# Side-chain substitutions in a nanobody against a bacterial transposase domain

A helical protein surface that mixes greasy and charged side chains poses a double problem. A binder must cover the nonpolar groups closely while giving any charge it buries a partner to replace water. Here the surface belonged to a bacterial IS111A/IS1328/IS1533 transposase N-terminal domain-containing protein, and the binder was a 119-residue nanobody. All structures were modeled, and every statement about binding is a prediction drawn from them rather than a measurement.

Target sequence: MRKQANTKKDRATARDIILISKIYQSFEALEETLGKLKLEEPLFITHVAKKSFAEIIFKNIDEAEQKKLQEECRKKLN

Starting nanobody: QVQLVESGGGLVQAGGSLRLSCGASGTDFFLYDFGWYRQASGKQRELVASIEDYGSINYADSVKGRFTISRDNAKNTVYLQMNSLKPEDTAVYYCKASTLKWLTPVDYWGQGTQVTVSS

Predicted complex (target, then binder):
């Protein structure tokens, strides 16, 4: 699998950033809904998961990719 | 939309103790990380202690073993117990609340409380 190393030199593709942002946006949407329902324990668990997901992703992408992801996440789910 | 109010500062002799409180209002306290920062005259603001929403705690090396941070989610309050105070601990102490929203840190600061440690 030596060719996989060459693809790892490239930044995340535009498709990868869109898919990752959809995952993150789903956490935000779930937090909003759980907050409206006043379900505090599930809200806390969701919030921690959201932070952990964001932290792991940010550690694995560069600053330019981080900015692209932040911009994409601000587009909110339909 | 979070408001933070610090209290408990004052004048104390070296070796003494103080307990600072940071009361938070306006939102879901349990979703926030908190920190105590201090700024001595003519110096930059520095982190003293932090406590995450999940309970992880960190201290500056200069205060380890002397200061204890804690949080009480039922009272929406964060505490800093300061023991064995030294003149070097003299500063304005600030409470900070932070969370993550749309991959952007959201920070709120209190107005600060003065701690003065006399020799």
């Amino acid at each position: 699998m030596r060719k996989q190393a060459n693809t790892k030199k490239d930044r995340a593709t535009a498709r990868d950033i869109i898919l990752i942002s959809k995952i993150y946006q789903s956490f935000e949407a779930l937090e909003e809904t759980l907050g409206k329902l006043k379900l505090e324990e599930p809200l806390f668990i969701t919030h921690v998961a959201k932070k952990s997901f964001a932290e792991i992703i940010f550690k694995n992408i560069d600053e330019a990719e981080q900015k692209k992801l932040q911009e994409e996440c601000r587009k909110k789910l339909n | 939309q979070v408001q933070l109010v610090e209290s408990g500062g004052g004048l104390v002799q070296a070796g003494g103790s103080l307990r600072l409180s940071c009361g938070a209002s306006g939102t879901d306290f349990f979703l926030y990380d908190f920190g105590w920062y201090r700024q001595a005259s003519g110096k930059q603001r520095e982190l003293v202690a932090s406590i995450e929403d999940y309970g992880s705690i960190n201290y500056a090396d200069s205060v380890k073993g002397r200061f204890t941070i804690s949080r009480d989610n039922a009272k929406n309050t964060v505490y800093l117990q300061m023991n064995s105070l030294k003149p070097e601990d003299t500063a304005v102490y600030y409470c900070k609340a932070s969370t993550l929203k749309w991959l952007t840190p959201v920070d709120y600061w209190g107005q600060g409380t003065q701690v003065t440690v006399s020799s």

Residues are numbered sequentially along each chain, not by an antibody scheme. In the starting model, the nanobody's CDR1 and CDR2 loops lay against the target helix running from Glu40 to Lys51, while CDR3 reached across to target Tyr24, Glu28 and the helix bearing Gln70. Each mutant was made from, and compared with, the best design so far, called the baseline.

1. Judged against the baseline, D53G with T99D was predicted to diminish binding greatly. Asp53 in CDR2 had packed against target Phe44 and formed a salt bridge with Lys51, while Thr99 in CDR3 had hydrogen-bonded to target His47. The mutant could not be placed reliably on the target. Glycine removed a side chain and aspartate added a charge, but their effects could not be separated.

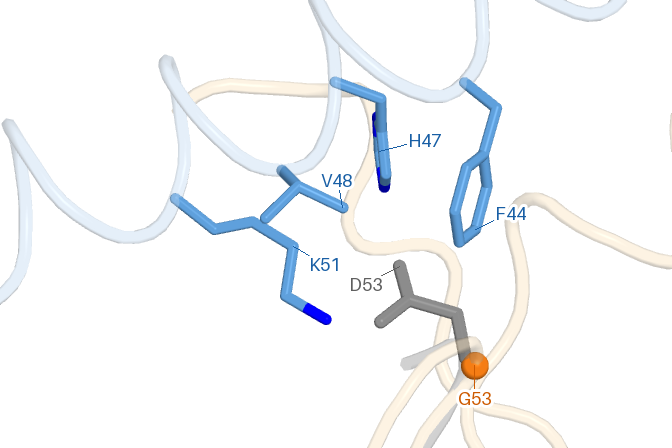
D53G overlaid on the baseline pose near target Phe44, His47 and Lys51, with the old side chain gray, the new residue orange and target residues blue. Each close-up shows one of several predicted models, with close polar atoms joined by dashes; the description keeps to bonds found in a majority of the models.

2. As for F30L with D33I, the binder was expected to bind far worse, and no dependable complex emerged. In CDR1, Phe30 had rested against target Glu40, Leu43 and Phe44, and Asp33 had paired with target Lys51. Leucine kept position 30 nonpolar, but isoleucine cannot form a salt bridge, which may have left the lysine poorly compensated.

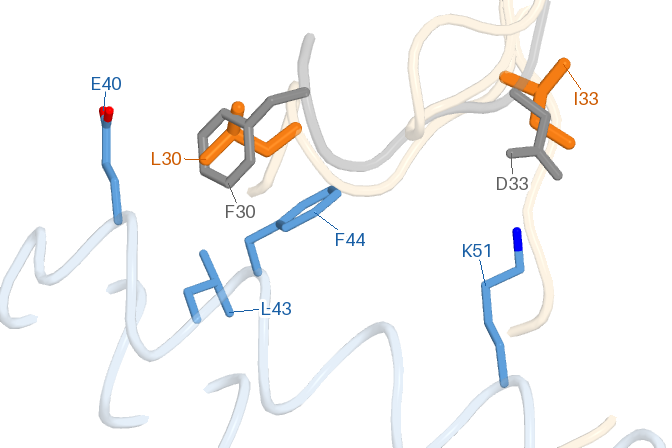
F30L and D33I beside target Glu40, Leu43, Phe44 and Lys51.

3. The pair F30Y and W102H probably left the binder holding the target more tightly. Tyr30 kept the packing against target Glu40 and Phe44 but not Leu43. In CDR3, Trp102 had lain against target Gln25, Glu28 and Lys76. The smaller His102 instead packed against Cys73 and Arg74 and hydrogen-bonded to the Cys73 backbone, keeping its own backbone bond to Glu28 while losing that to Tyr24. Nearby, binder Asp53 gained a hydrogen bond to target His47 as Thr99 lost one. A compact polar ring may have suited position 102, although neither substitution was tested alone. Both entered the baseline.

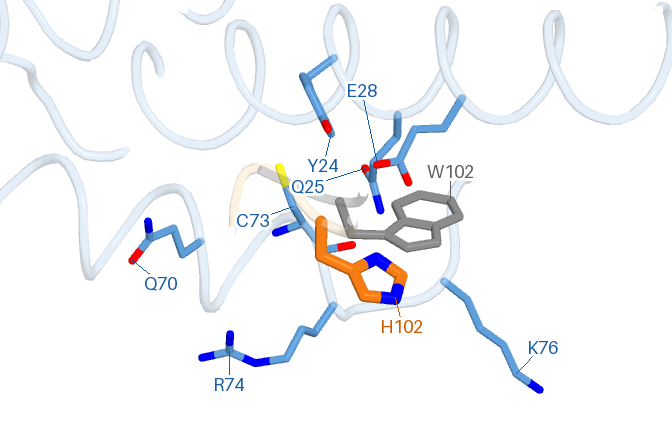
W102H among target Gln25, Glu28, Cys73, Arg74 and Lys76.

4. With Y54F and L100K in place, the binder was predicted to underperform the baseline severely, and its position on the target became uncertain. Tyr54 in CDR2 had covered target Phe44, Val48 and Lys51, and Leu100 in CDR3 had touched target Phe58. Phenylalanine removed only a hydroxyl, whereas lysine brought a positive charge to a nonpolar contact near target Lys50 and Lys51, plausibly the greater disturbance.

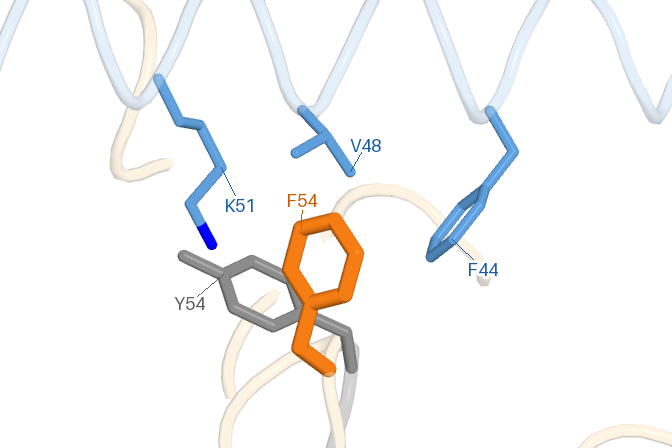
Y54F overlaid on the baseline pose beside target Phe44, Val48 and Lys51.

5. With Y30A and D33S, the nanobody likely ranked far below the baseline as a binder. Neither short side chain kept a consistent contact, so the packing on target Glu40 and Phe44 and the salt bridge to Lys51 vanished together. Binder Leu31 also lost its backbone hydrogen bond to target His47, suggesting that CDR1 had loosened more generally.

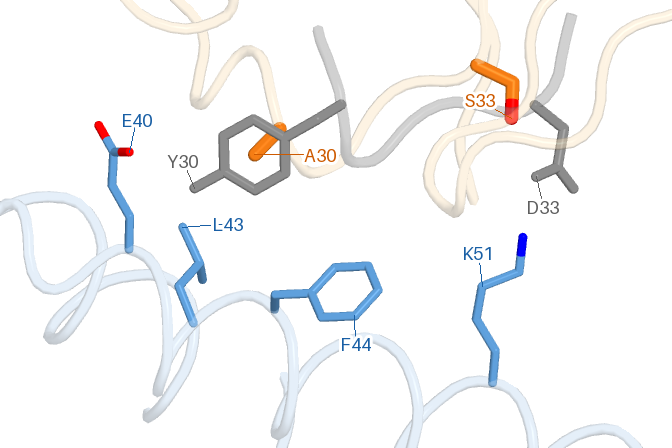
Y30A and D33S beside target Glu40, Leu43, Phe44 and Lys51.

6. For predicted binding, Y30E with L100G was strongly detrimental, yielding no trustworthy arrangement of the two proteins. Glutamate put a negative charge where Tyr30 had met target Glu40, inviting repulsion. Glycine removed the side chain that had reached target Phe58 and may have made CDR3 too flexible. Either could account for the loss.

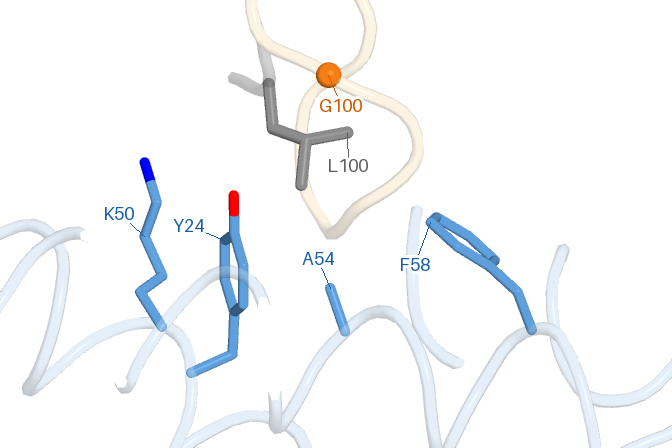
L100G overlaid on the baseline pose near target Tyr24, Lys50, Ala54 and Phe58.

7. Relative to the baseline, L31F with H102Q conferred much weaker predicted binding, with no well-defined complex. Leu31 in CDR1 had nestled against target Leu43, Phe44 and His47, its backbone bonded to the histidine. A rigid phenyl ring may have fitted that spot poorly, while flexible glutamine may not have reproduced the fit of His102 against target Cys73 and Arg74.

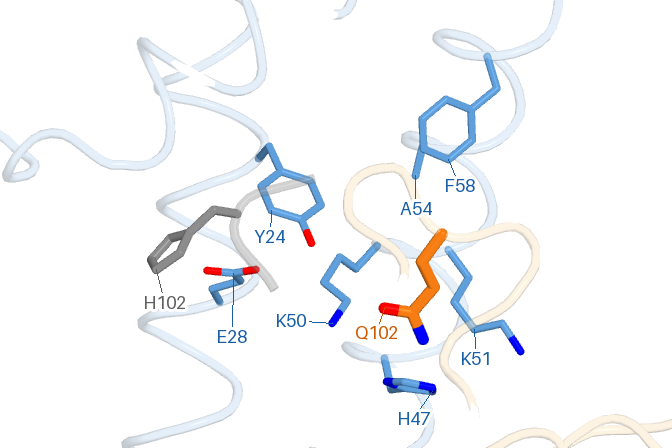
H102Q overlaid on the baseline pose, with target Tyr24, Glu28, His47 and Lys50 among the residues drawn.

8. As for Y30F with T104A, the binder was expected to bind about as well as before. Phe30 regained contact with target Leu43 alongside Glu40 and Phe44. In CDR3, Thr104 had only grazed target Gln70 and Arg74, and alanine packed against Gln70. Unless opposing effects canceled, neither hydroxyl mattered much, which pointed tentatively to His102 as the source of the earlier gain. The baseline was retained.

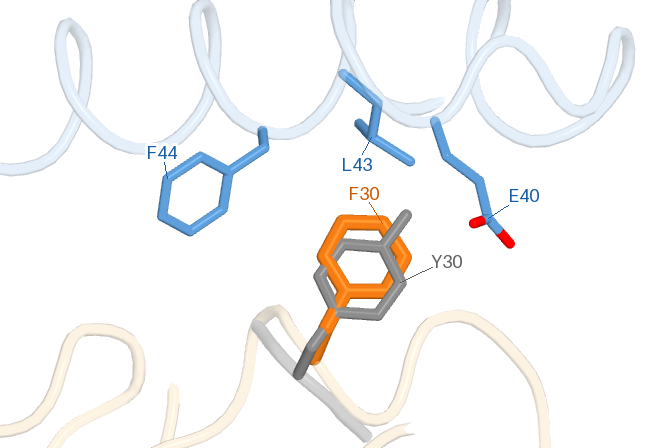
Y30F beside target Glu40, Leu43 and Phe44.

9. Together, Y30N and L103I probably left the binder holding the target far less tightly, and the model found no convincing fit. Leu103 in CDR3 had occupied a largely nonpolar pocket formed by target Tyr24, Ala54, Ile57, Phe58, Leu69 and Gln70, with backbone hydrogen bonds to Tyr24 and Gln70. Isoleucine branches closer to the backbone and may have disturbed this arrangement, though Asn30 also removed the ring beside target Phe44.

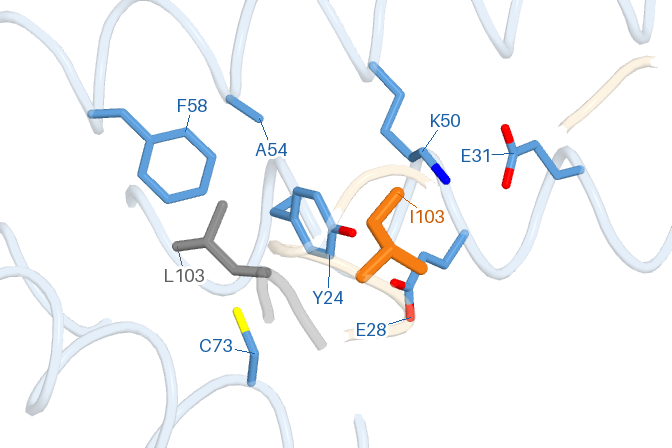
L103I overlaid on the baseline pose near target Tyr24, Ala54, Phe58 and Cys73.

10. With L31Y and L103I in place, the binder fell far short of the baseline in predicted binding, again without a reliable complex. Tyrosine added bulk and polarity where Leu31 had met target Leu43, Phe44 and His47. A second loss with Ile103 strengthened the suspicion that the pocket was sensitive to shape, but the accompanying substitution prevented a firm conclusion.

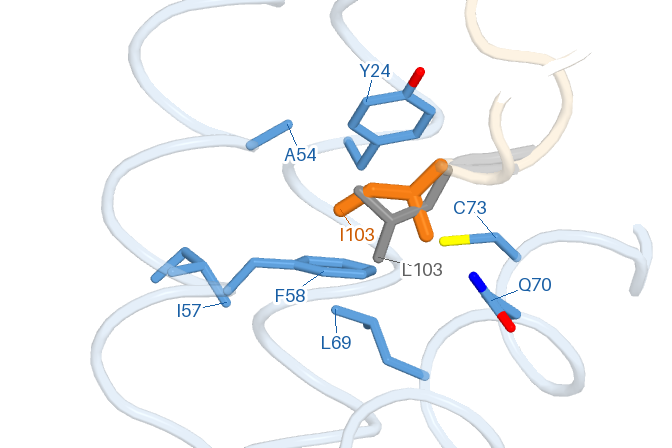
L103I among target Tyr24, Ala54, Ile57, Phe58, Leu69 and Gln70.

11. With L31A and H102W, the nanobody likely ranked well below the baseline, its binding orientation unresolved. Tryptophan gave up the histidine's arrangement at target Cys73, but had been compatible with a modeled complex in the starting design. Suspicion therefore fell mainly on Ala31, which was probably too short to cover target Leu43 and Phe44.

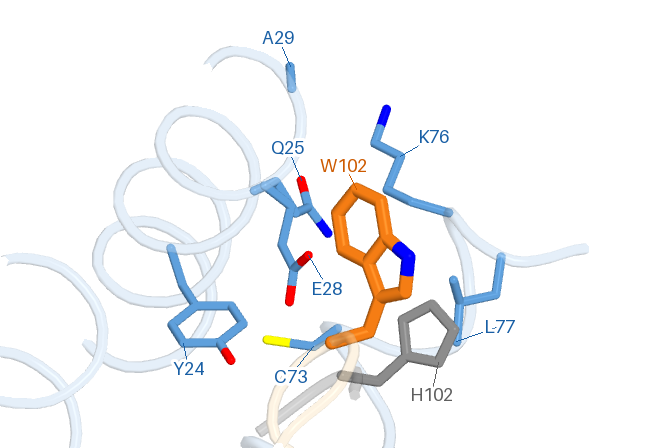
H102W near target Tyr24, Gln25, Glu28, Cys73 and Lys76.

12. For predicted binding, Y30H with D53Q was roughly neutral. His30 only brushed target Glu40 and Leu43. Gln53 gave up the salt bridge and packing with target Lys51, but kept the hydrogen bond to His47 and packed against it. Neither close packing at position 30 nor a charge at 53 thus seemed essential, perhaps because binder Asp33 remained to partner Lys51. Neither substitution was kept.

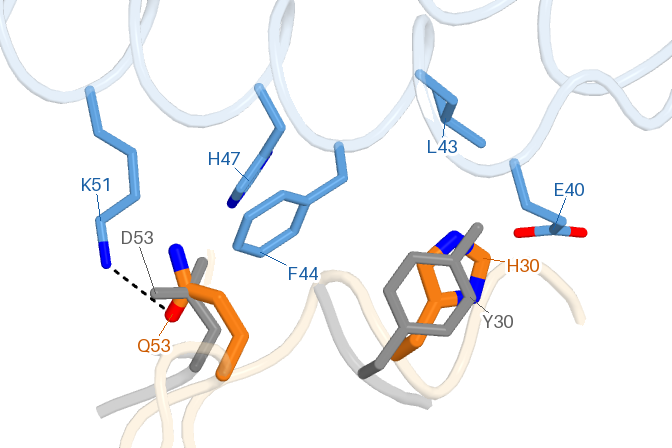
D53Q and Y30H beside target Glu40, Leu43, Phe44, His47 and Lys51.

13. Judged against the baseline, D53S with L103F improved predicted binding. Ser53 replaced the salt bridge to target Lys51 with a hydrogen bond and let go of His47. Phe103 preserved the leucine's backbone bonds and pocket contacts while also reaching target Ile61 and Cys73. Binder Leu100 shifted from target Phe58 to Tyr24 and regained a backbone bond to Lys50. Fuller occupation of the pocket was an attractive explanation, although serine may have contributed. Both substitutions were carried forward.

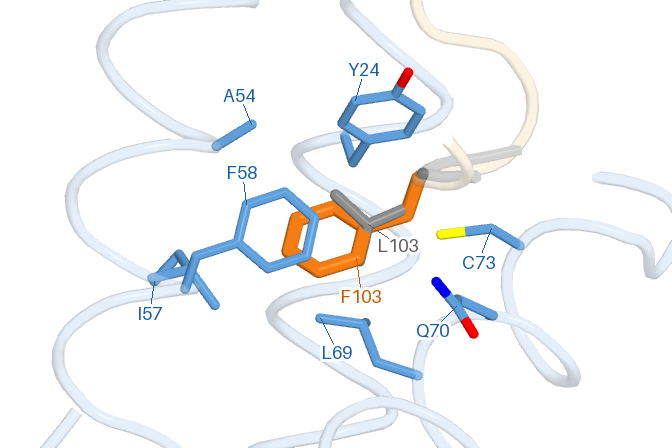
L103F among target Tyr24, Ala54, Ile57, Phe58, Leu69, Gln70 and Cys73.

14. As for Y54F with K101S, the binder was expected to bind worse. Phe54 stayed on target Phe44 but traded Val48 for His47. In CDR3, Ser101, like the lysine before it, made only glancing contact with target Tyr24 and Glu28. CDR1 also rearranged, with binder Tyr30 and Leu31 both leaving target Phe44. That shift, or a lost attraction between Lys101 and target Glu28, may have been responsible.

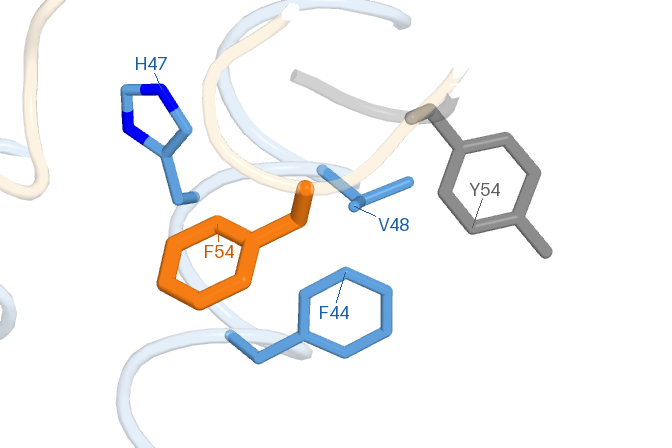
Y54F beside target Phe44, His47 and Val48.

15. The pair L31I and L100D probably weakened binding severely, and no credible complex was obtained. Isoleucine changed the branching of the side chain set against target Leu43, Phe44 and His47. Aspartate placed a charge where Leu100 had packed on target Tyr24, and shedding its water may have cost more than the nearby Lys50 could repay.

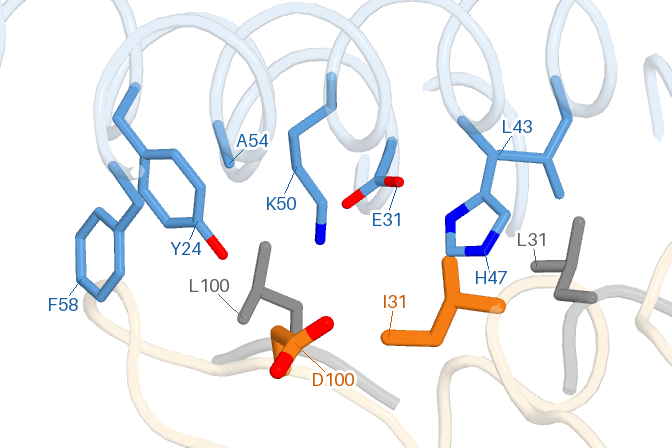
L31I and L100D near target Tyr24, Leu43, His47, Lys50 and Phe58.

16. With Y54T and T104Q in place, the binder was predicted to outperform the baseline. Thr54 kept contact with target Val48 while releasing Phe44, so an aromatic ring was evidently dispensable there. Where Thr104 had scarcely reached the target, the longer Gln104 packed against Gln70 and hydrogen-bonded to it. Amides can both donate and accept hydrogen bonds, making this pairing a plausible, though unisolated, source of the gain. Both substitutions joined the baseline.

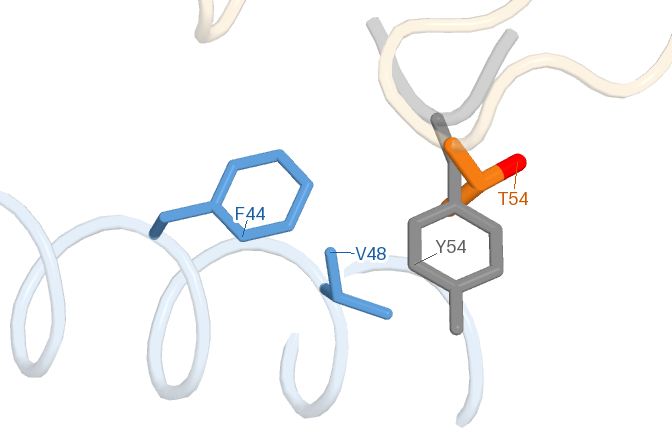
Y54T beside target Phe44 and Val48.

17. With L100D and H102D, the nanobody likely ranked far below the baseline as a binder and could not be positioned with confidence. Leu100 had packed against target Lys50, bonding to it through the backbone, and His102 had lain against target Cys73 and Arg74. The aspartates sacrificed nonpolar and ring surface and brought negative charge near target Glu28, which may have outweighed any attraction to the basic residues.

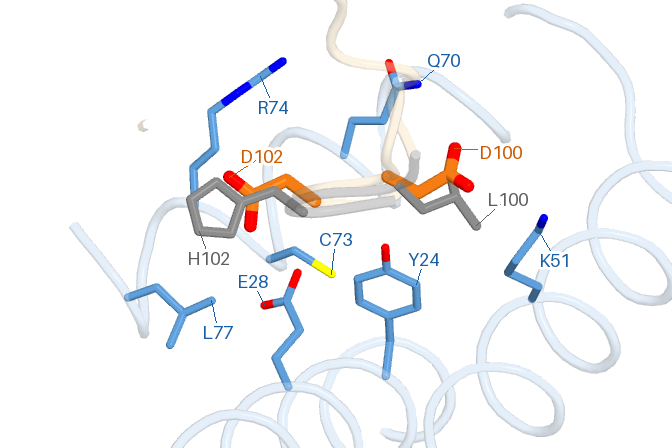
H102D and L100D near target Tyr24, Glu28, Lys51, Cys73 and Arg74.

The best design was mutant 16, which carried F30Y, D53S, Y54T, W102H, L103F and T104Q. It was predicted to bind far better than the starting nanobody, although its modeled interface was only moderately confident.

Final sequence: QVQLVESGGGLVQAGGSLRLSCGASGTDFYLYDFGWYRQASGKQRELVASIESTGSINYADSVKGRFTISRDNAKNTVYLQMNSLKPEDTAVYYCKASTLKHFQPVDYWGQGTQVTVSS

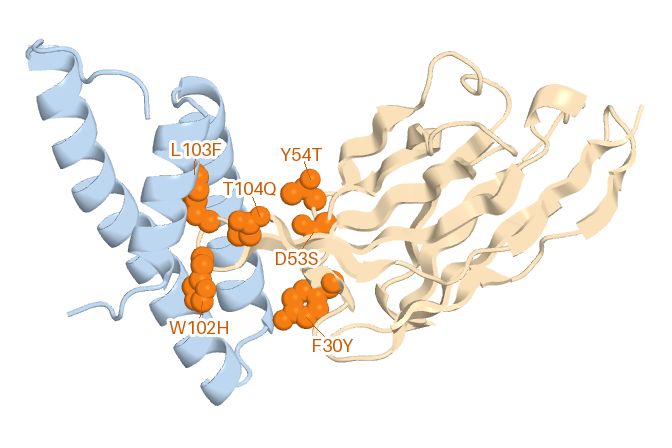
The final complex, with the target pale blue, the binder pale orange and side chains that differ from the start shown as orange spheres.

Because substitutions came in pairs, the preferences of this target remained inferences. In CDR3, the predictions favored phenylalanine at 103, filling the pocket around target Tyr24, Phe58 and Leu69 while its backbone bonded to Tyr24 and Gln70. Around it they favored leucine at 100 by target Lys50, histidine at 102 against Cys73 and Arg74, and glutamine at 104 to pair with Gln70. In CDR1, they favored leucine at 31 against target Leu43, Phe44 and His47, aspartate at 33 opposite Lys51, and a ring at 30, where tyrosine, phenylalanine and histidine all appeared acceptable. In CDR2, small polar side chains sufficed, with serine at 53 bonding to target Lys51 and threonine at 54 touching Val48. The predictions argued against replacing Leu31 or Asp33, putting a charge or glycine at 100, using isoleucine at 103, or giving up the ring at 30, since every mutant that did so fared far worse.